Substitutions in a minibinder against a BlaI/MecI/CopY family transcriptional regulator

The site on this BlaI/MecI/CopY family transcriptional regulator posed a problem of mixed chemistry. Aromatic and aliphatic side chains were spread across several helices, and a binder had to cover them while accommodating the charged and polar groups alongside. All structures and binding outcomes below were in silico predictions, with designs compared by a model's score for the interface and nothing measured.

Target sequence: MDDYVLGSIESRFADIIWKMEPITTSELTKICEKELGWKRTTTYTVLKKLNTRQLFENRNGTVTSLISREEFYARQSERYIKNSFDGSLPSFLTAFTSRQKLSYREIEQIKKIIEK

Starting binder sequence: SREEELLAEFNRLLESGDFDNPEELFELFQELGDAIRNSPNPSPSFIAAFLIVLYLFYENYVGEEEAEELKEHIREIIERQQ

The 82-residue binder engaged the target mainly through helices 2, 3 and 4. Helix 2 lay across target Y73, Y80 and F85, helix 3 reached target L93, L102 and I110, and helix 4 met target T97 and I114. Each candidate was made from the best design so far, and all substitutions were in the binder.

(1) With E23->Q and Q30->R in helix 2 and Y61->H in helix 3, the modelled interface improved over the start. Y61 had only grazed the target, whereas H61 hydrogen-bonded to target R69 and rested against target Y73. Q23 kept target S11 but left Y73, and R30 preserved the existing contacts with target Y80. The closer engagement at position 61 was a plausible cause, though it was not isolated. All three substitutions were carried forward.

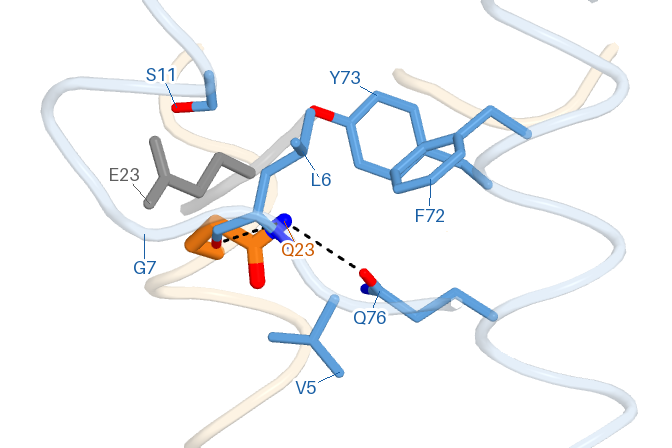
E23->Q near target S11, Y73 and Q76, with the old side chain in gray, the new one in orange and target residues in blue. Throughout, dashed lines are the polar contacts of just the one model drawn; some don't hold up in repeat predictions, and the text doesn't count them.

(2) G33->A and R37->K in helix 2, together with P44->S in helix 3, left the score about level. The added methyl of A33 met target Y80, K37 retained the hydrogen bond to the target S84 backbone, and S44 added one to target E106. These extra contacts brought no clear predicted benefit, and the candidate was set aside.

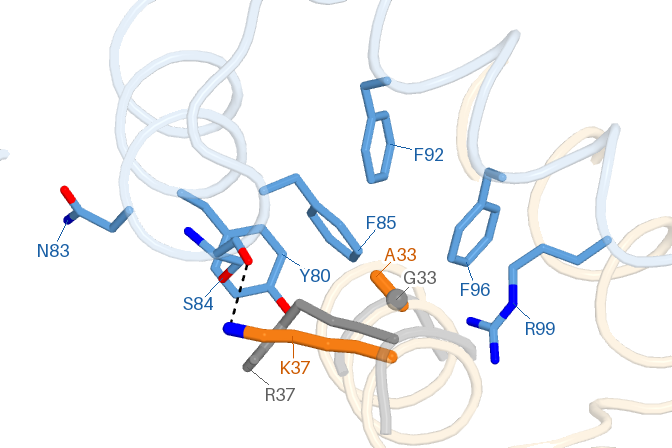
R37->K and G33->A beside target Y80, S84 and F85.

(3) The candidate carrying R37->K and K71->R scored about the same as the best design so far. Both exchanges conserved positive charge and a hydrogen bond to the target backbone, at S84 for binder K37 and at I114 for binder R71 in helix 4. Either basic side chain appeared adequate, and neither substitution was kept.

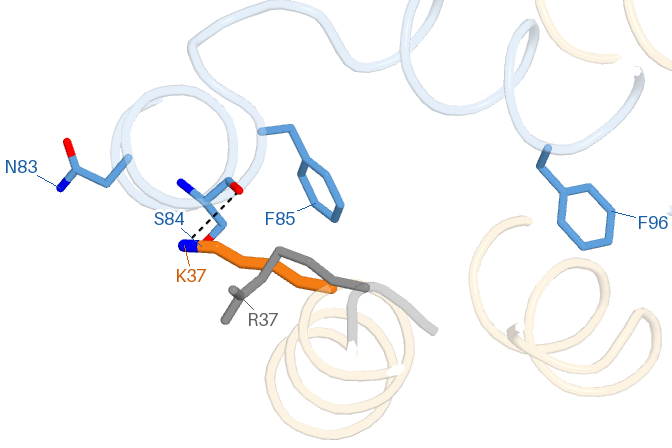
R37->K with target N83, S84, F85 and F96.

(4) The reversion R30->Q, paired with I77->V in helix 4, made no appreciable difference. Q30 met target Y80 as arginine had, and the shorter V77 still reached target L93 and T97. This hydrophobic patch seemed to tolerate a smaller branched side chain, but the pair was not adopted.

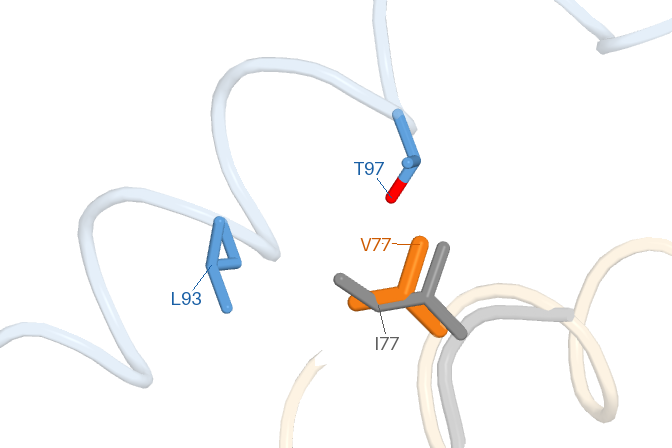
I77->V opposite target L93 and T97.

(5) F29->M in helix 2 and P44->S gave an essentially unchanged score. F29 had lain against target Y80 and I81, while methionine reached only Y80. S44 again hydrogen-bonded to target E106. A loss and a gain may have cancelled, or both may have mattered little, and the best design so far stood.

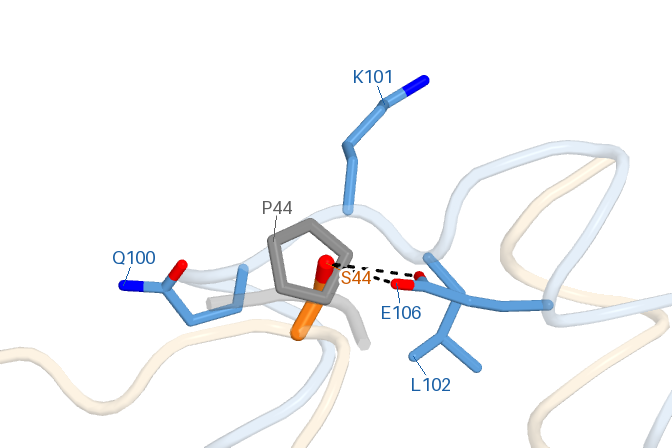
P44->S near target Q100, L102 and E106.

(6) With I36->N in helix 2 and H73->F in helix 4, the modelled interface deteriorated. Polar N36 lost the contact that isoleucine had made with target F96, and position 73 moved from target P90 to L93. Removing a nonpolar partner from an aromatic ring could have been costly, but the whole binder also shifted, which obscured the cause. Both were discarded.

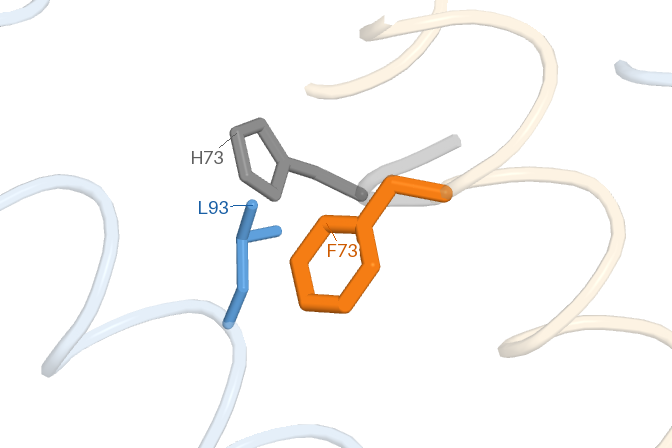
H73->F beside target L93, with the old binder laid onto the new pose.

(7) F29->W in helix 2 and L54->M in helix 3 produced a candidate that scored far above the best design so far. W29 kept target Y80 and I81 and extended to S77, while M54 settled against target L89, which leucine had scarcely reached. The broader ring and the longer, flexible chain probably filled this largely hydrophobic region more completely, although their shares could not be separated. Binder D34 lost its contacts with target Y80. Both substitutions were retained.

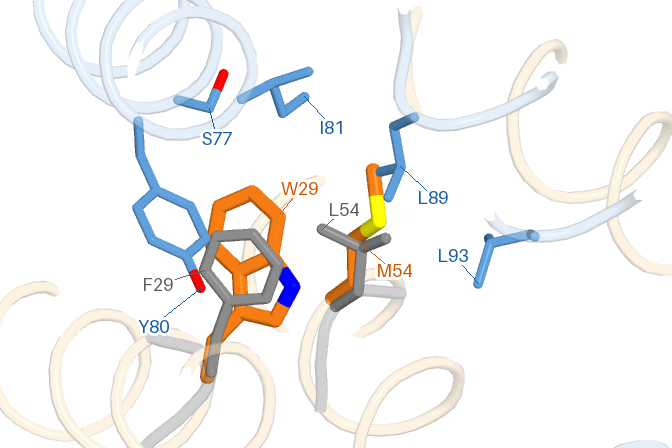
F29->W and L54->M among target S77, Y80, I81 and L89.

(8) The combination of N41->Q, I52->Y and Q82->L was inferior by the score. In helix 3, I52 had fitted against target Q109, I110 and I113, but tyrosine held only I113, suggesting that its ring suited the space poorly. In the preceding loop, Q41 lost the hydrogen bond to target Q100. The terminal residue remained peripheral, and none of the three was kept.

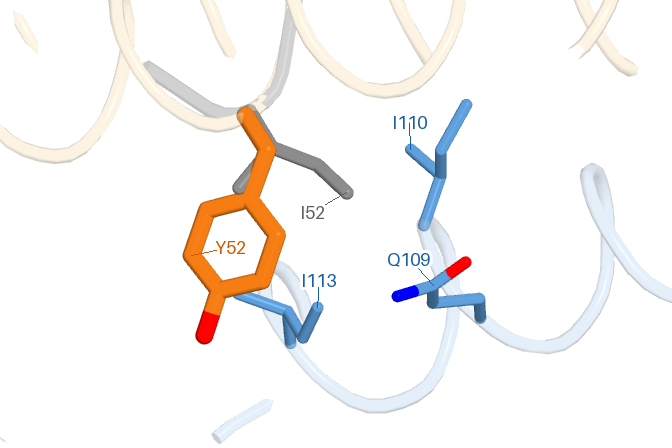
I52->Y with target Q109, I110 and I113.

(9) R30->W, N41->F and L56->V together scored on a par with the best design so far. W30 lay against target M1 and Y80 but lacked the earlier backbone hydrogen bond to Y80. F41 gave up the bond to target Q100, and V56 in helix 3 only skimmed target I113. The new packing may have offset these losses, or the lost contacts were minor. The candidate was not pursued.

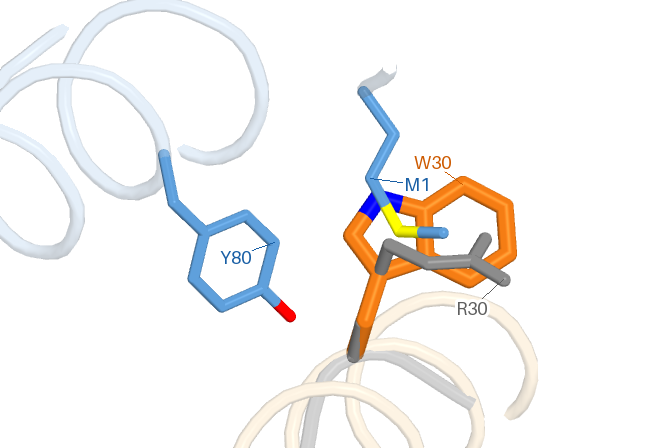
R30->W alongside target M1 and Y80.

(10) The candidate with W29->M and S45->E scored below the best design so far. M29 retained target Y80 but lost S77 and I81. In helix 3, E45 replaced a hydrogen bond to target E106 with a negative charge close to that same carboxylate. Reduced packing and charge repulsion were both credible explanations, and W29 and S45 stayed in place.

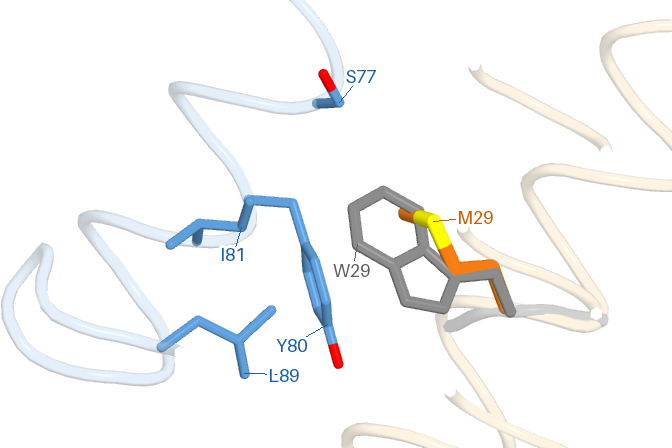
W29->M near target S77, Y80 and I81.

(11) P44->S combined with E66->R in helix 4 was superior by the score. E66 had made no consistent contact, whereas R66 formed salt bridges with target E71 and E78 and leaned on A74. S44 kept target L102 and hydrogen-bonded to E106. Because P44->S had appeared in two neutral candidates, the new charge pairing was the likelier contributor, though it was never tested alone. Both substitutions were carried forward.

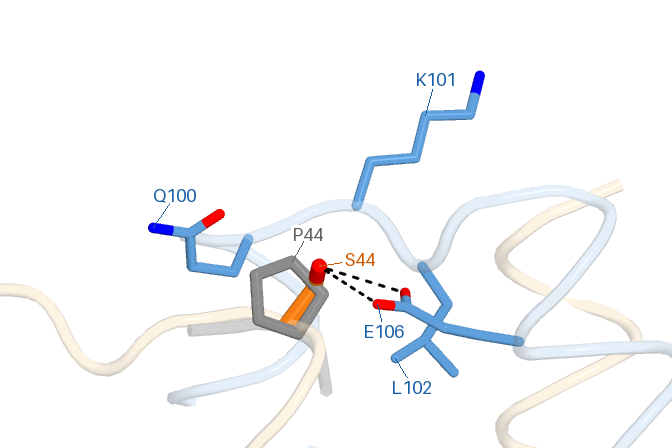
P44->S with target K101, L102 and E106.

(12) After F26->H in helix 2 and E64->V in helix 4, the modelled interface deteriorated. F26 had spanned target V5, Q76 and Y80, while histidine engaged only Q76, albeit with a hydrogen bond. Position 64 lost a marginal contact with target E70. The polar bond probably did not make up for the wider coverage of the phenyl ring, and the pair was dropped.

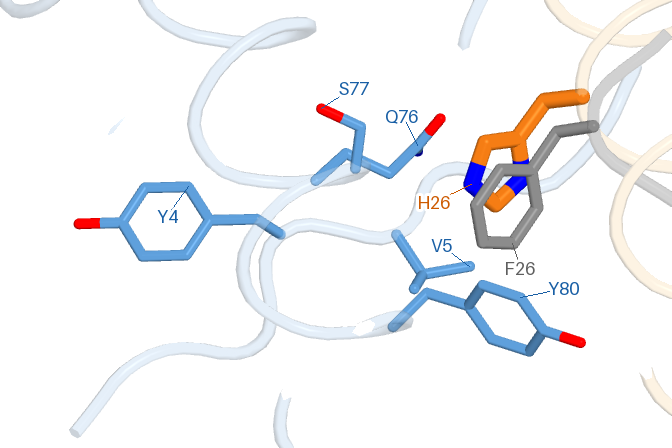
F26->H among target V5, Q76 and Y80.

(13) R30->V and K71->E yielded a comparable score. V30 still touched target Y80 and E71 still touched target I114, but each position lost its hydrogen bond. Those bonds therefore seemed dispensable in this setting, as did the positive charge at binder position 71. The best design so far was unchanged.

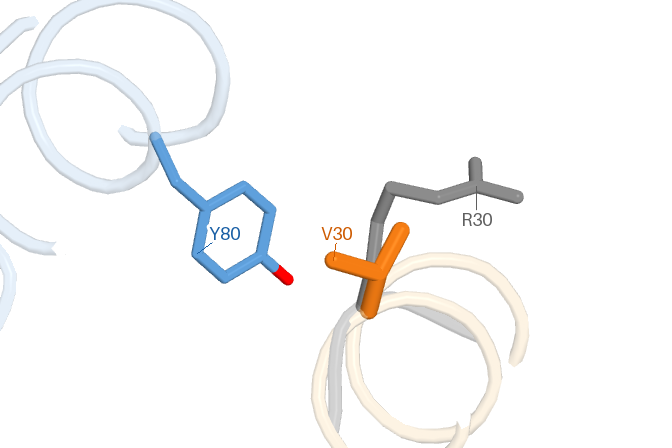
R30->V next to target Y80.

(14) N60->L and V62->I, both in helix 3, scored below the best design so far. Position 60 stayed at the fringe of target R69, and I62 met target Y73 and A74 as valine had. Binder H61 lost its packing against target Y73, perhaps displaced by its larger neighbour, but the contacts offered no firm explanation. Neither substitution was retained.

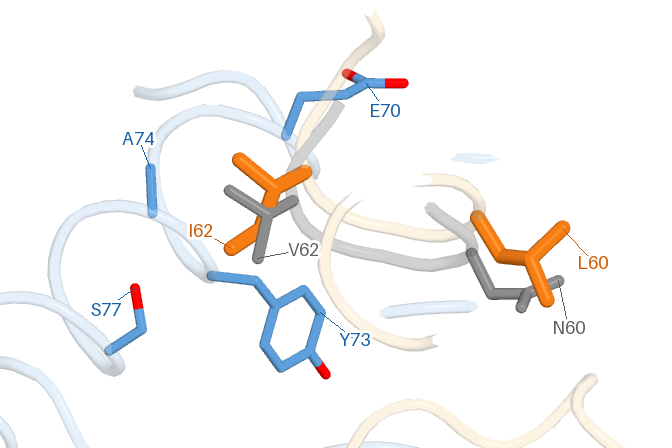
V62->I and N60->L near target Y73, A74 and S77.

(15) With H61->D and V62->H, the candidate was far inferior by the score. D61 formed a salt bridge with target R69, and H62 hydrogen-bonded to target S77. However, binder Y58 lost its own bond to that serine, and binder R66 lost its salt bridge with target E71. The new side chains may have disturbed an established polar network, and both were rejected.

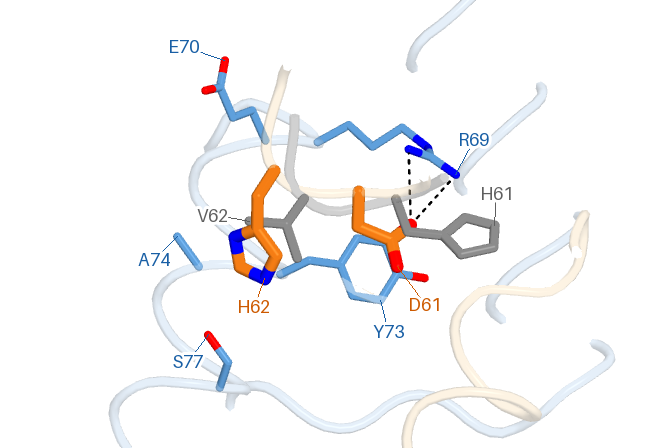
V62->H and H61->D beside target R69, Y73, A74 and S77.

(16) I47->N and H61->P, at opposite ends of helix 3, scored below the best design so far. Position 47 exchanged target Q100 and L102 for F96, and P61 could not maintain the hydrogen bond to target R69. A polar amide in nonpolar surroundings and a proline within a helix were each plausible liabilities. The pair was not kept.

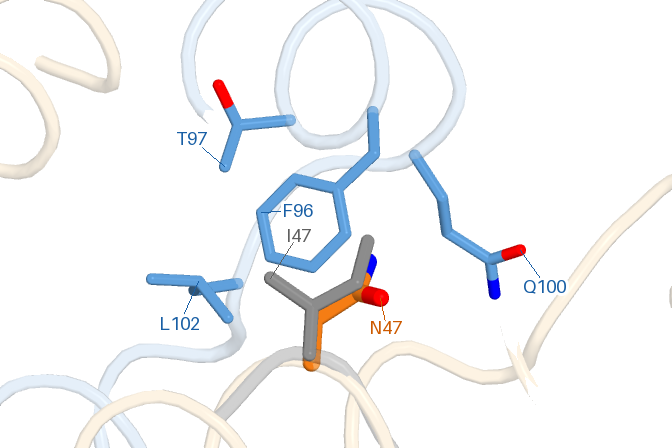
I47->N among target F96, Q100 and L102.

(17) Q23->R in helix 2 and P42->Y in the following loop left the score much as it was. R23 kept target G7 and S8 and added a hydrogen bond to the target L6 backbone. Y42 reproduced proline's contact with target F96 and its backbone bond to target Q100. Both positions appeared permissive, and neither substitution was adopted.

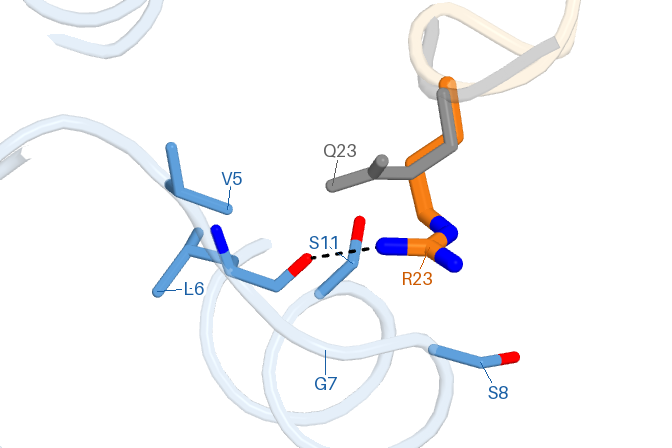
Q23->R near target L6, G7 and S8.

The best design overall was candidate 11, which scored far above the start and had a confidently predicted interface. It carried E23->Q, F29->W, Q30->R, P44->S, L54->M, Y61->H and E66->R.

Final binder sequence: SREEELLAEFNRLLESGDFDNPQELFELWRELGDAIRNSPNPSSSFIAAFLIVMYLFYENHVGEERAEELKEHIREIIERQQ

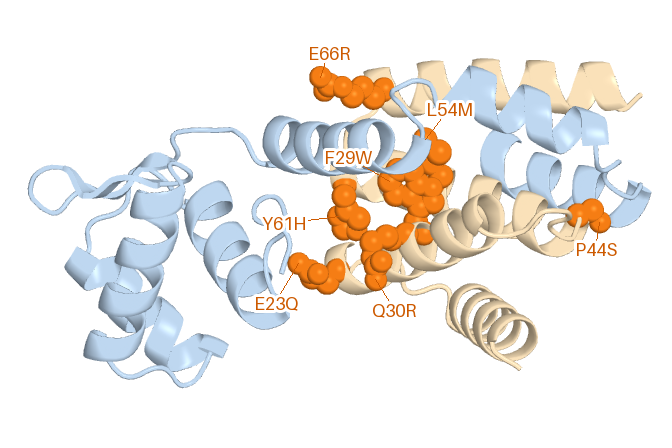
The final complex, with the target in pale blue, the binder in pale orange and side chains that differ from the start as orange spheres.

The predictions favored broad nonpolar coverage at the centre of the site. The largest gain came with a pair, a large aromatic at binder position 29 against target S77, Y80 and I81, and methionine at 54 against target L89. Around them, the preferred design kept phenylalanine at 26, isoleucines at 36, 47 and 52, and a compact valine at 62. Binder F50, Y55, I74 and I78 also covered hydrophobic surface but were never varied.

At the margins, the predictions favored matched polar groups: histidine at binder position 61 facing target R69, arginine at 66 facing target E71 and E78, and a small hydrogen-bond donor at 45 facing target E106. Binder positions 30, 37, 42 and 71 accepted alternatives with little effect.

Since substitutions were always tested in groups, the liabilities remained inferences. The predictions argued against polar residues at binder positions 26, 36 and 47, tyrosine at 52, added bulk at 62, aspartate or proline at 61, and an acid beside target E106. They gave no reason to trade established hydrophobic packing for an extra hydrogen bond.